Fitting a two-helix minibinder to CheD

The binding site on the chemoreceptor glutamine deamidase CheD, from Massilia cavernae, poses a mixed chemical problem. Greasy side chains lie among charged ones, beside loops whose backbone groups are available for hydrogen bonding. A binder has to cover the oily patches while replacing the bonds that polar groups make with water.

The target sequence: MAATLLRVATGELRIGRGQEVLSALLGSCVGVGMLWPEGGCCGLAHCLLPESPEPGTRMGARYVNHAVPSLLAMMGVRAQDRHQVQVILAGGARMLGRSGISSAIGQLNIDAAHKALAAHGLVLAHIEAGGRRGRTLSVDCARRSYEVRPISTEFDHART

The starting binder, 64 residues forming two helices: MSRRERRREREFMIEYITEFRRTAELLEELAKRAGGDQRRLILALYRDTKEDFAFARREVERSR

A model of the two together, with the target as the first chain:
């Protein structure tokens, strides 16, 4: 077995095929994974911020609201094919566990993902989001499967 | 808990160090072009990311 691991860094998205496995290490960012068996590909976006303040759609993954249509476009998913796409949402942890406008960014990213998916007629197959733990999301193109693996360490800066 | 689990956690923290550095760089870039409430959020996230980076580095040190 010769799987090729492709890391999807903060603010990036990638499309995978064949033996490629896409992987993202998530904190308060959200990972949006897509499996499209009928089209022979998969995708993963590693999103940093909820919504772009600018109107329109730009190709990219820094903002969740751009990432969803970007994945669909790069995978070649047409409107009539969207029901074939399995969507996985992971991440969005509350890393600091503290008050302030940034402490809720994980939840804001999760909310933006739900909104963007609904706007594009996509239904979640799986969600593992929120909480205080980071996660790895992996999307295996060949096996047409995904895995979300939580990290045992909670980010609690007050204790360290 | 287990030796294998502790090693995996250390590896995750090392990867987080790289991710948090990249995230801070991206947030700094985005802050230059943002205004109002968006800029305030981005700057707050920048601060948080630097703290997350420091936390991850300390965890790597403690695991040695």
């Amino acid at each position: 077995m010769a799987a090729t691991l492709l890391r999807v860094a903060t603010g990036e998205l990638r499309i995978g095929r064949g033996q490629e496995v896409l992987s993202a290490l998530l904190g308060s960012c959200v990972g949006v994974g897509m499996l499209w068996p009928e089209g022979g590909c998969c995708g993963l976006a590693h999103c940093l911020l909820p919504e772009s303040p600018e109107p329109g759609t730009r190709m990219g993954a820094r903002y969740v609201n751009h990432a969803v249509p970007s994945l669909l476009a790069m995978m070649g998913v047409r409107a009539q094919d969207r029901h074939q796409v399995q969507v996985i949402l992971a991440g969005g942890a509350r890393m600091l566990g503290r008050s302030g406008i940034s402490s809720a960014i994980g939840q804001l990213n999760i909310d933006a993902a739900h909104k963007a998916l609904a706007a594009h007629g996509l239904v979640l197959a799986h969600i593992e989001a929120g909480g205080r733990r980071g996660r790895t999301l992996s999307v295996d193109c060949a096996r047409r499967s995904y895995e979300v693996r939580p990290i045992s360490t909670e980010f609690d800066h007050a204790r360290t | 808990m287990s030796r294998r689990e502790r090693r995996r956690e250390r590896e995750f923290m090392i990867e987080y160090i790289t991710e948090f550095r990249r995230t801070a760089e991206l947030l700094e870039e985005l802050a230059k072009r943002a205004g109002g409430d968006q800029r305030r959020l981005i700057l707050a996230l920048y601060r948080d990311t630097k703290e997350d980076f420091a936390f991850a580095r300390r965890e790597v040190e403690r695991s040695r």

Nothing here is measured: the structures are predicted, and each effect comes from comparing how the modelled interfaces score. Every step makes one or more substitutions in the binder and is judged against the baseline, the best design so far.

Q: What does E9R do in the first helix?

A: Computed binding goes down sharply. Binder E9 hydrogen-bonds to the backbone of target S152 and T153 and to the T153 side chain. Arginine keeps only the bond to S152, and the pose shifts. Glutamate accepts hydrogen bonds whereas arginine donates them, which probably makes it a poor stand-in on this loop.

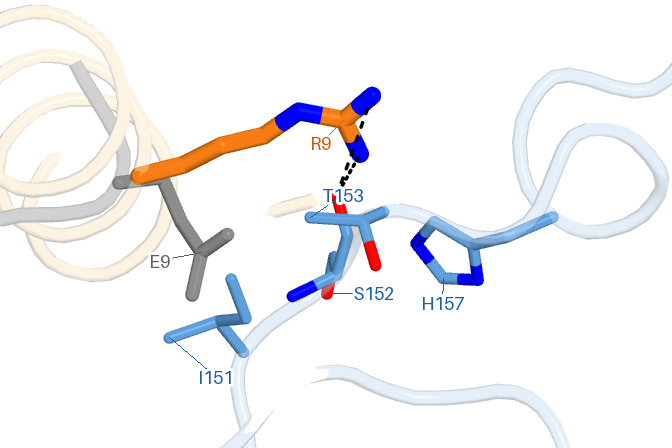
E9R beside target I151, S152 and T153, with the old side chain gray, the new one orange and target residues blue. Dashes in these pictures mark polar contacts in a single prediction; some don't hold up in repeat predictions, and the text doesn't count them.

Q: How do F12E, Y16F and L41I fare together?

A: The design is far inferior by the score. Binder E12 gains a salt bridge to target R149, but F16 lacks the hydroxyl that bonded to the backbone of target L26. Binder I41 trades target I101 and S102 for L108, and the pose moves. The loss cannot be assigned to any one substitution.

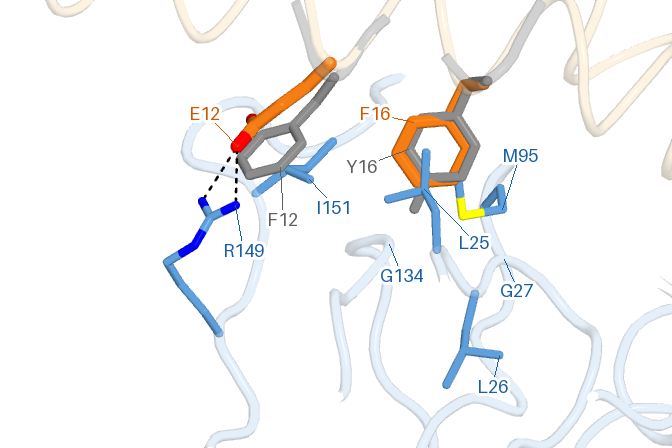
Y16F and F12E with target L25, L26, R149 and I151.

Q: What about Q38H, in the second helix?

A: Computed binding goes up. The glutamine rests against target P53, and histidine keeps that contact while also touching and hydrogen-bonding to target Y63. A flat ring with polar nitrogens seems well suited to a proline and tyrosine pair. H38 joins the baseline.

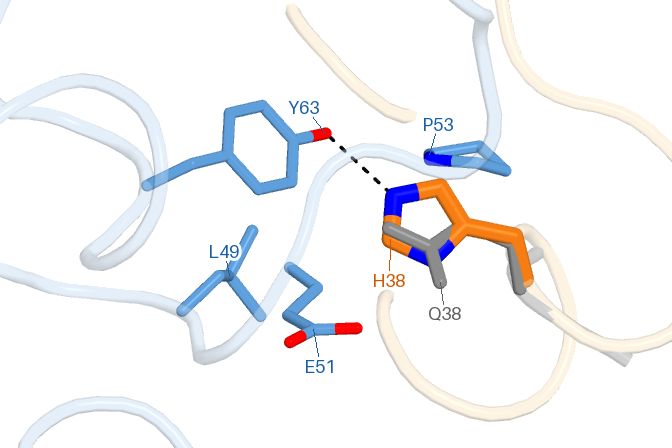
Q38H next to target P53 and Y63.

Q: What happens with E9F, L30F and E51F?

A: This version is far inferior by the score, and the model cannot place it on the target with confidence. Phenylalanine cannot reproduce the side-chain hydrogen bonds of binder E9, a possible cause, but there are no reliable new contacts to interpret.

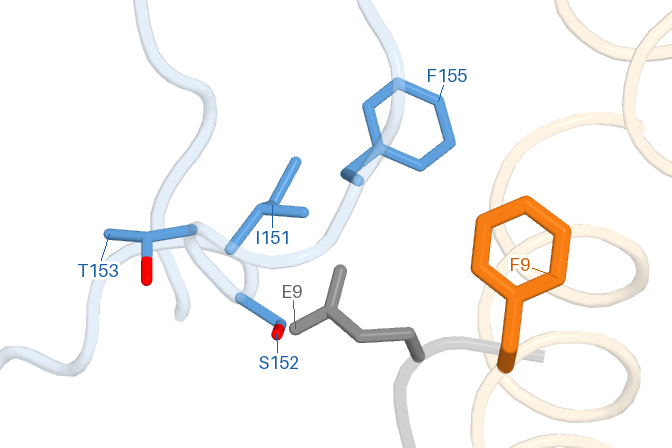
E9F with target I151, S152, T153 and F155.

Q: How does E9R behave with H38 in place?

A: Computed binding goes down again. The arginine only grazes target T153 and E154, and the glutamate's hydrogen bonds are gone. Binder F12, M13 and Y16 also lose contacts, suggesting that E9 helps seat this stretch of helix.

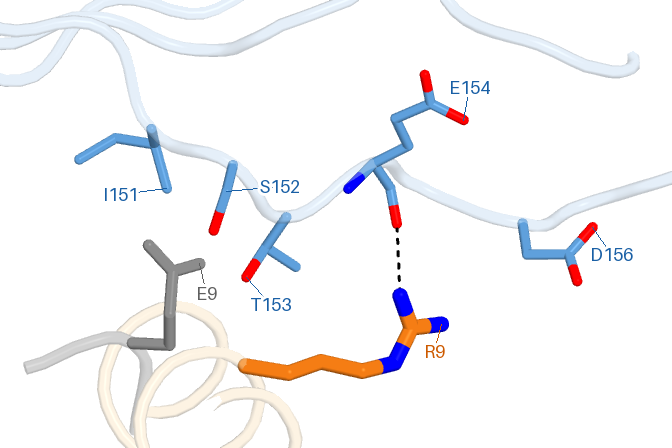
E9R near target S152, T153 and E154.

Q: What comes of combining A44M, D48H and E61A?

A: There is a large drop in computed binding. Binder A44 touches target I101, whereas M44 finds no stable partner here. Binder H48 keeps the aspartate's hydrogen bond to target S102, and position 61 has no lasting contact in either form. These modest changes do not explain so large a loss.

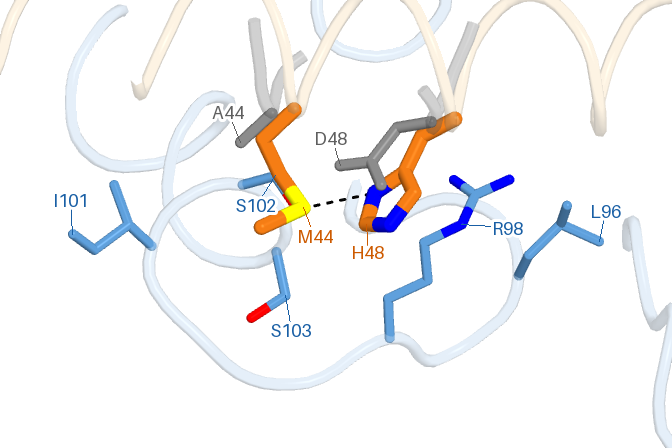
D48H and A44M near target R98, I101 and S102.

Q: And H38I with E51L and R58S?

A: By the score, the trio is far inferior. Binder I38 still meets target P53 but gives up Y63. Binder L51 loses the contact with target H157, and S58 no longer reaches target T160. Any of the three losses could contribute.

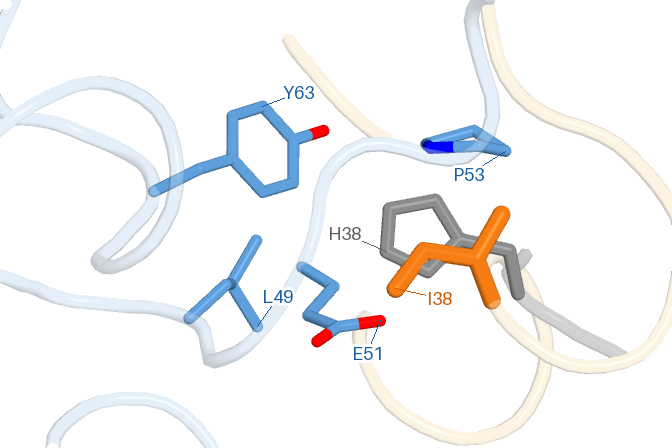
H38I beside target P53 and Y63.

Q: What is the effect of F12N alone?

A: Computed binding goes down steeply. The phenylalanine lies against target T136 and I151, while asparagine reaches only I151. Binder Y16 and E19 lose packing too. A small polar amide probably cannot cover this largely nonpolar patch as the ring does.

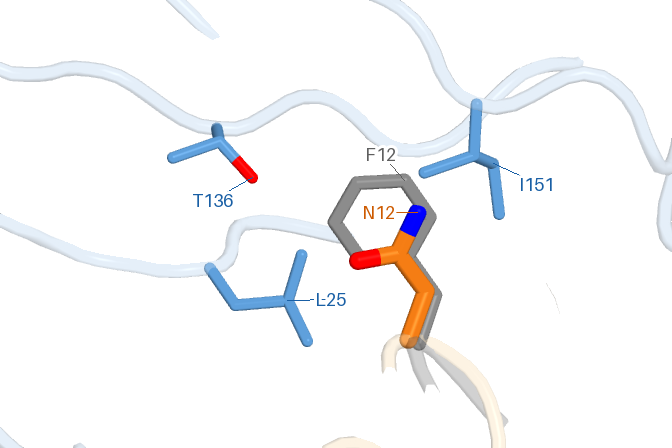
F12N with target L25, T136 and I151.

Q: Where do T23Q, A44M and D52N lead?

A: The combination is superior by the score. Binder Q23 exchanges a hydrogen bond to target T10 for packing against target L48, and M44 now touches target S99 as well as I101. Binder position 52 leaves target H157, keeps F155, and gains M95 and L96, including a hydrogen bond to the L96 backbone.

Unlike a charged aspartate, asparagine can donate a hydrogen bond and is easier to bury among greasy residues. That may help, but no substitution here can be credited alone. All three enter the baseline.

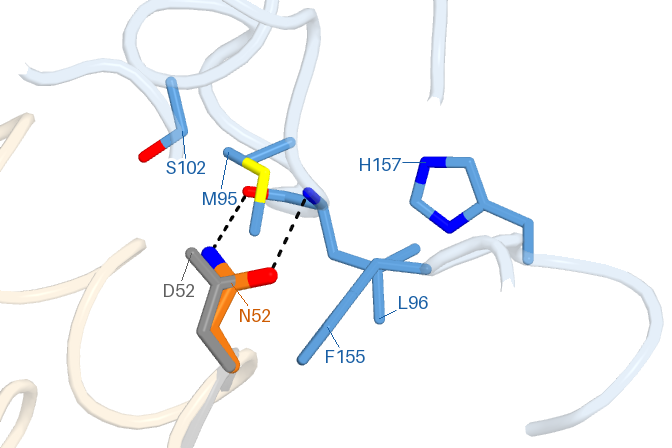
D52N among target M95, L96, F155 and H157.

Q: Does R62N change anything?

A: Computed binding stays about level. Binder R62 sits near target R159, positive against positive, and asparagine removes that pairing without making a lasting contact. Any repulsion appears to cost little, so the baseline keeps R62.

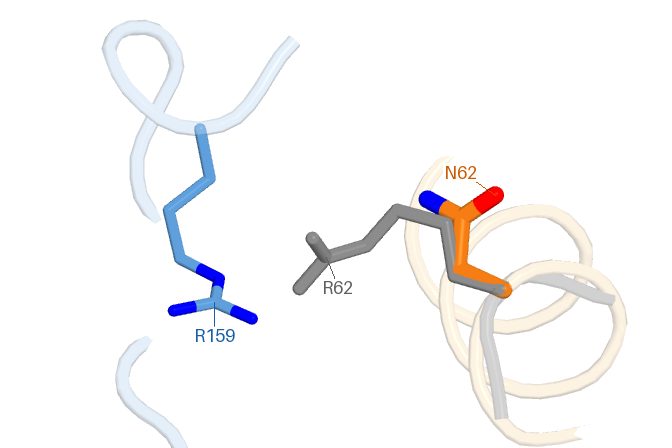
R62N near target R159.

Q: What does L30M bring?

A: The two designs are comparable by the score. The leucine only brushes target L48, L49, R62 and Y63, while the flexible methionine settles against the last two. The added contact brings no clear predicted benefit, and L30 stays.

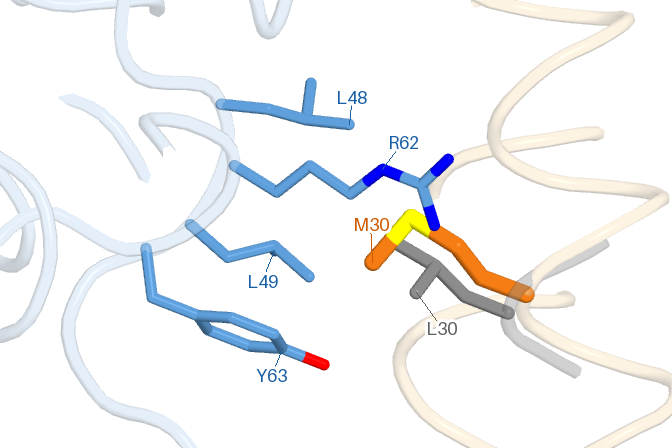
L30M with target L48, L49, R62 and Y63.

Q: How does the design respond to R22L, Q23K and N52W?

A: Computed binding goes down a long way. Binder L22 loses the arginine's salt bridge to target E12 and its hydrogen bond to the T10 backbone. Binder K23 touches target T10 and L48, while W52 abandons M95 and L96 for G27, A93 and G134. The pose shifts, plausibly from both lost polar bonds and added bulk.

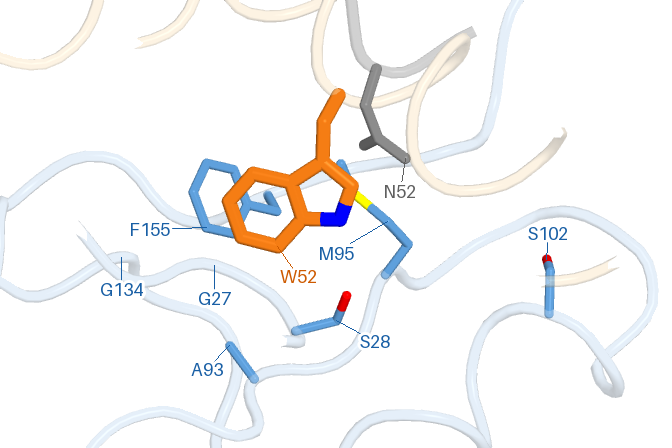
N52W among target G27, A93, M95, G134 and F155.

Q: What about N52S by itself?

A: It is inferior by the score. Serine makes only glancing contact with target M95 and L96, losing the asparagine's backbone hydrogen bond and its packing on target F155. Serine is polar too, but it seems too short to bridge the gap.

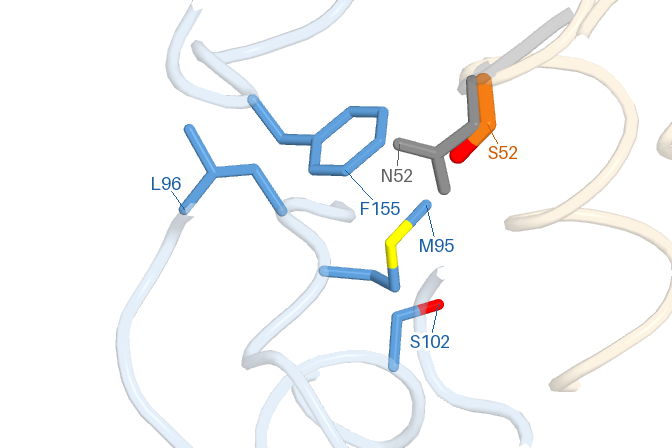
N52S facing target M95, L96 and F155.

Q: What follows from E15Y, Y16L and L41M?

A: Computed binding goes down heavily. Binder Y15 still lies against target R7 but cannot form the glutamate's salt bridge. Binder L16 keeps target L25 while losing L26 and F155, and M41 touches the same residues as the leucine did. The contacts point toward positions 15 and 16 without separating them.

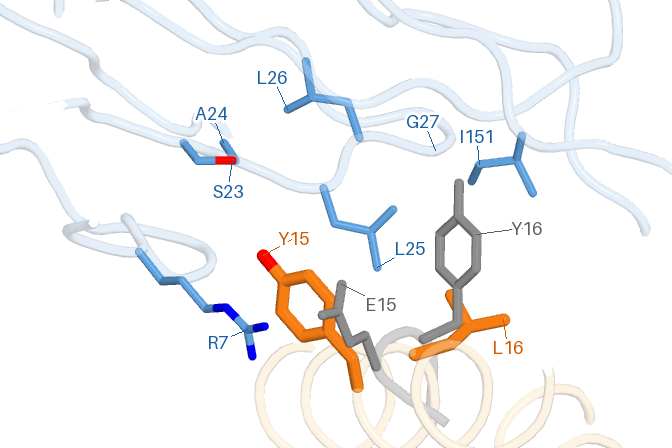
Y16L and E15Y near target R7, L25 and L26.

Q: How does L45N play out?

A: Computed binding is essentially unchanged. The leucine contacts target I101 and S102, and asparagine meets target I105 instead. Contacts elsewhere are both gained and lost, so the position appears to tolerate a polar residue of similar size. The baseline retains L45.

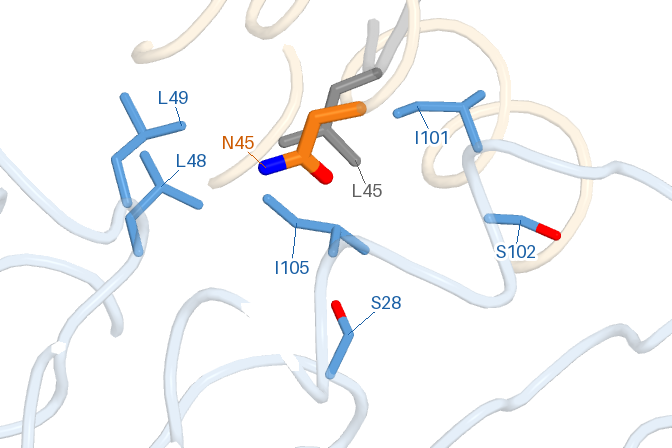
L45N beside target I101, S102 and I105.

Q: What do E9L, L27F and R62L do as a set?

A: They give a design that is far inferior by the score. Binder F27 adds target L49 to its contact with L48, and binder L62 has no stable partner. Binder L9 forfeits the hydrogen bonds to target S152 and T153. That is the likeliest cause, given the earlier results at position 9, though this step does not isolate it.

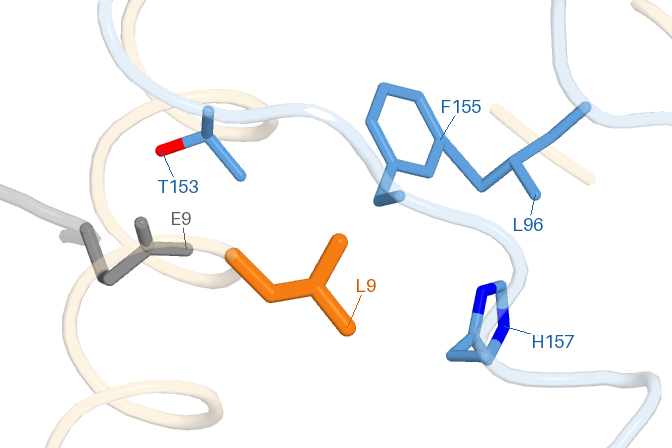
E9L near target L96, T153 and F155, with the old binder laid onto the new pose.

Q: What is the result of F55Q?

A: A large fall in computed binding. The binder's ring contacts target L96, T153, E154, F155 and R159, whereas glutamine only skims D156. Binder E51 gains a salt bridge to target R98, but this apparently cannot replace the broad packing of an aromatic side chain.

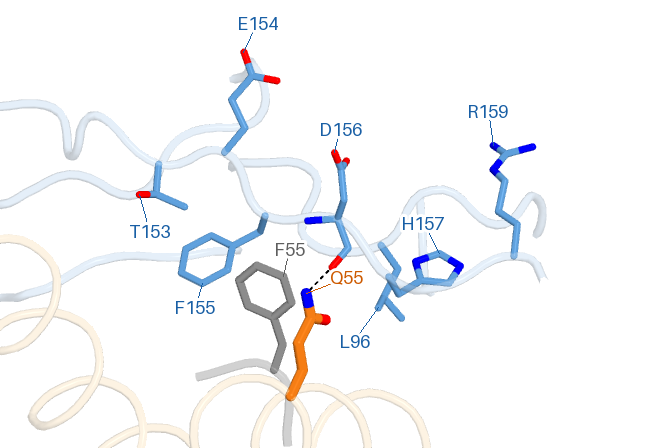
F55Q with target L96, T153, F155, D156 and R159.

Q: How does L27H compare with the baseline?

A: It is about even by the score. Leucine and histidine both rest against target L48, which suggests that this contact does not demand a purely greasy side chain. Binder L27 is kept.

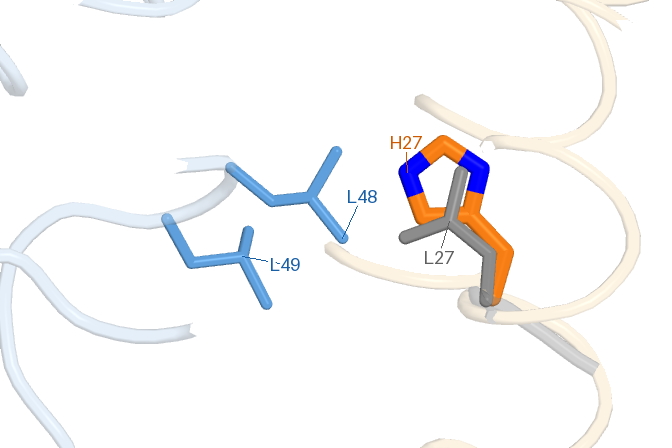
L27H next to target L48 and L49.

Q: What does Y16D do?

A: Computed binding goes down sharply. The tyrosine packs against target L25, L26 and F155 and hydrogen-bonds to the L26 backbone. Aspartate hardly reaches this surface, and binder E9 loses backbone bonds to target S152 and T153 as well. A short, charged side chain probably leaves the greasy patch poorly covered.

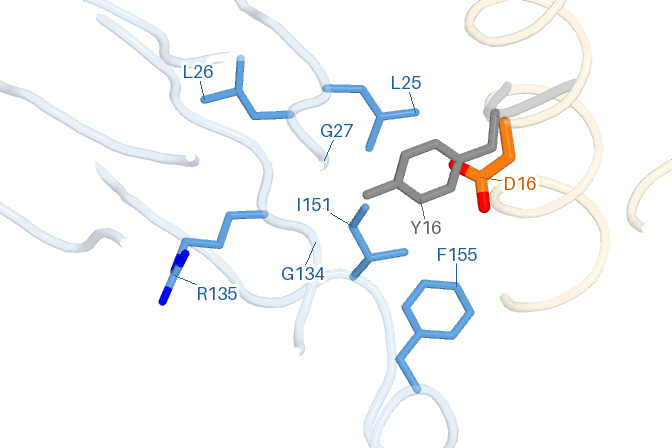
Y16D among target L25, L26, I151 and F155.

The best design overall carries T23Q, Q38H, A44M and D52N. It is far superior to the start by the score, and its interface is predicted with confidence.

Its sequence: MSRRERRREREFMIEYITEFRRQAELLEELAKRAGGDHRRLILMLYRDTKENFAFARREVERSR

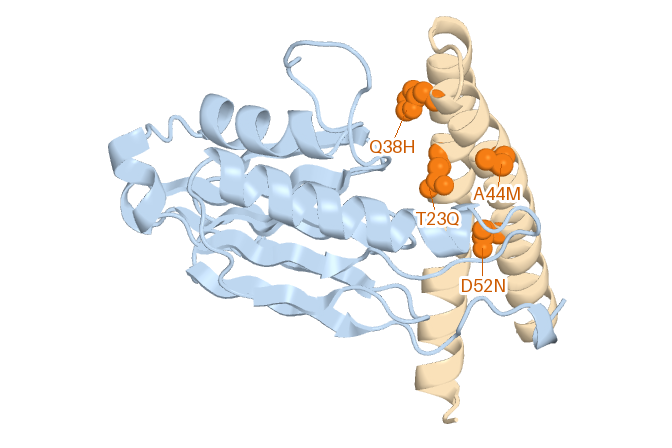
The whole final complex, with the target pale blue, the binder pale orange and the side chains that differ from the start shown as orange spheres.

For this target, the predictions favor aromatic packing backed by well-placed hydrogen bonds. On the binder's first helix, that means glutamate at 9 for target S152 and T153, phenylalanine at 12 for T136 and I151, and tyrosine at 16 for the patch around L25, L26 and F155. Binder E15 and R22 form salt bridges to target R7 and E12 and look worth keeping, although they are only tested alongside other substitutions.

On the second helix, the predictions favor histidine at 38 for target P53 and Y63, asparagine at 52 to reach the L96 backbone, and phenylalanine at 55 against L96 and the loop around F155. Binder D48 makes several hydrogen bonds along target R98 to S102, though its contribution is never isolated. Binder Q23 and M44 add packing, also of unknown individual value.

Binder positions 27, 30, 45 and 62 each accept a single substitution with little predicted effect. The changes to avoid, on this computed evidence, are reversing the charge at 9, shortening the side chain at 52, and replacing the rings at 12, 16 or 55 with smaller polar groups.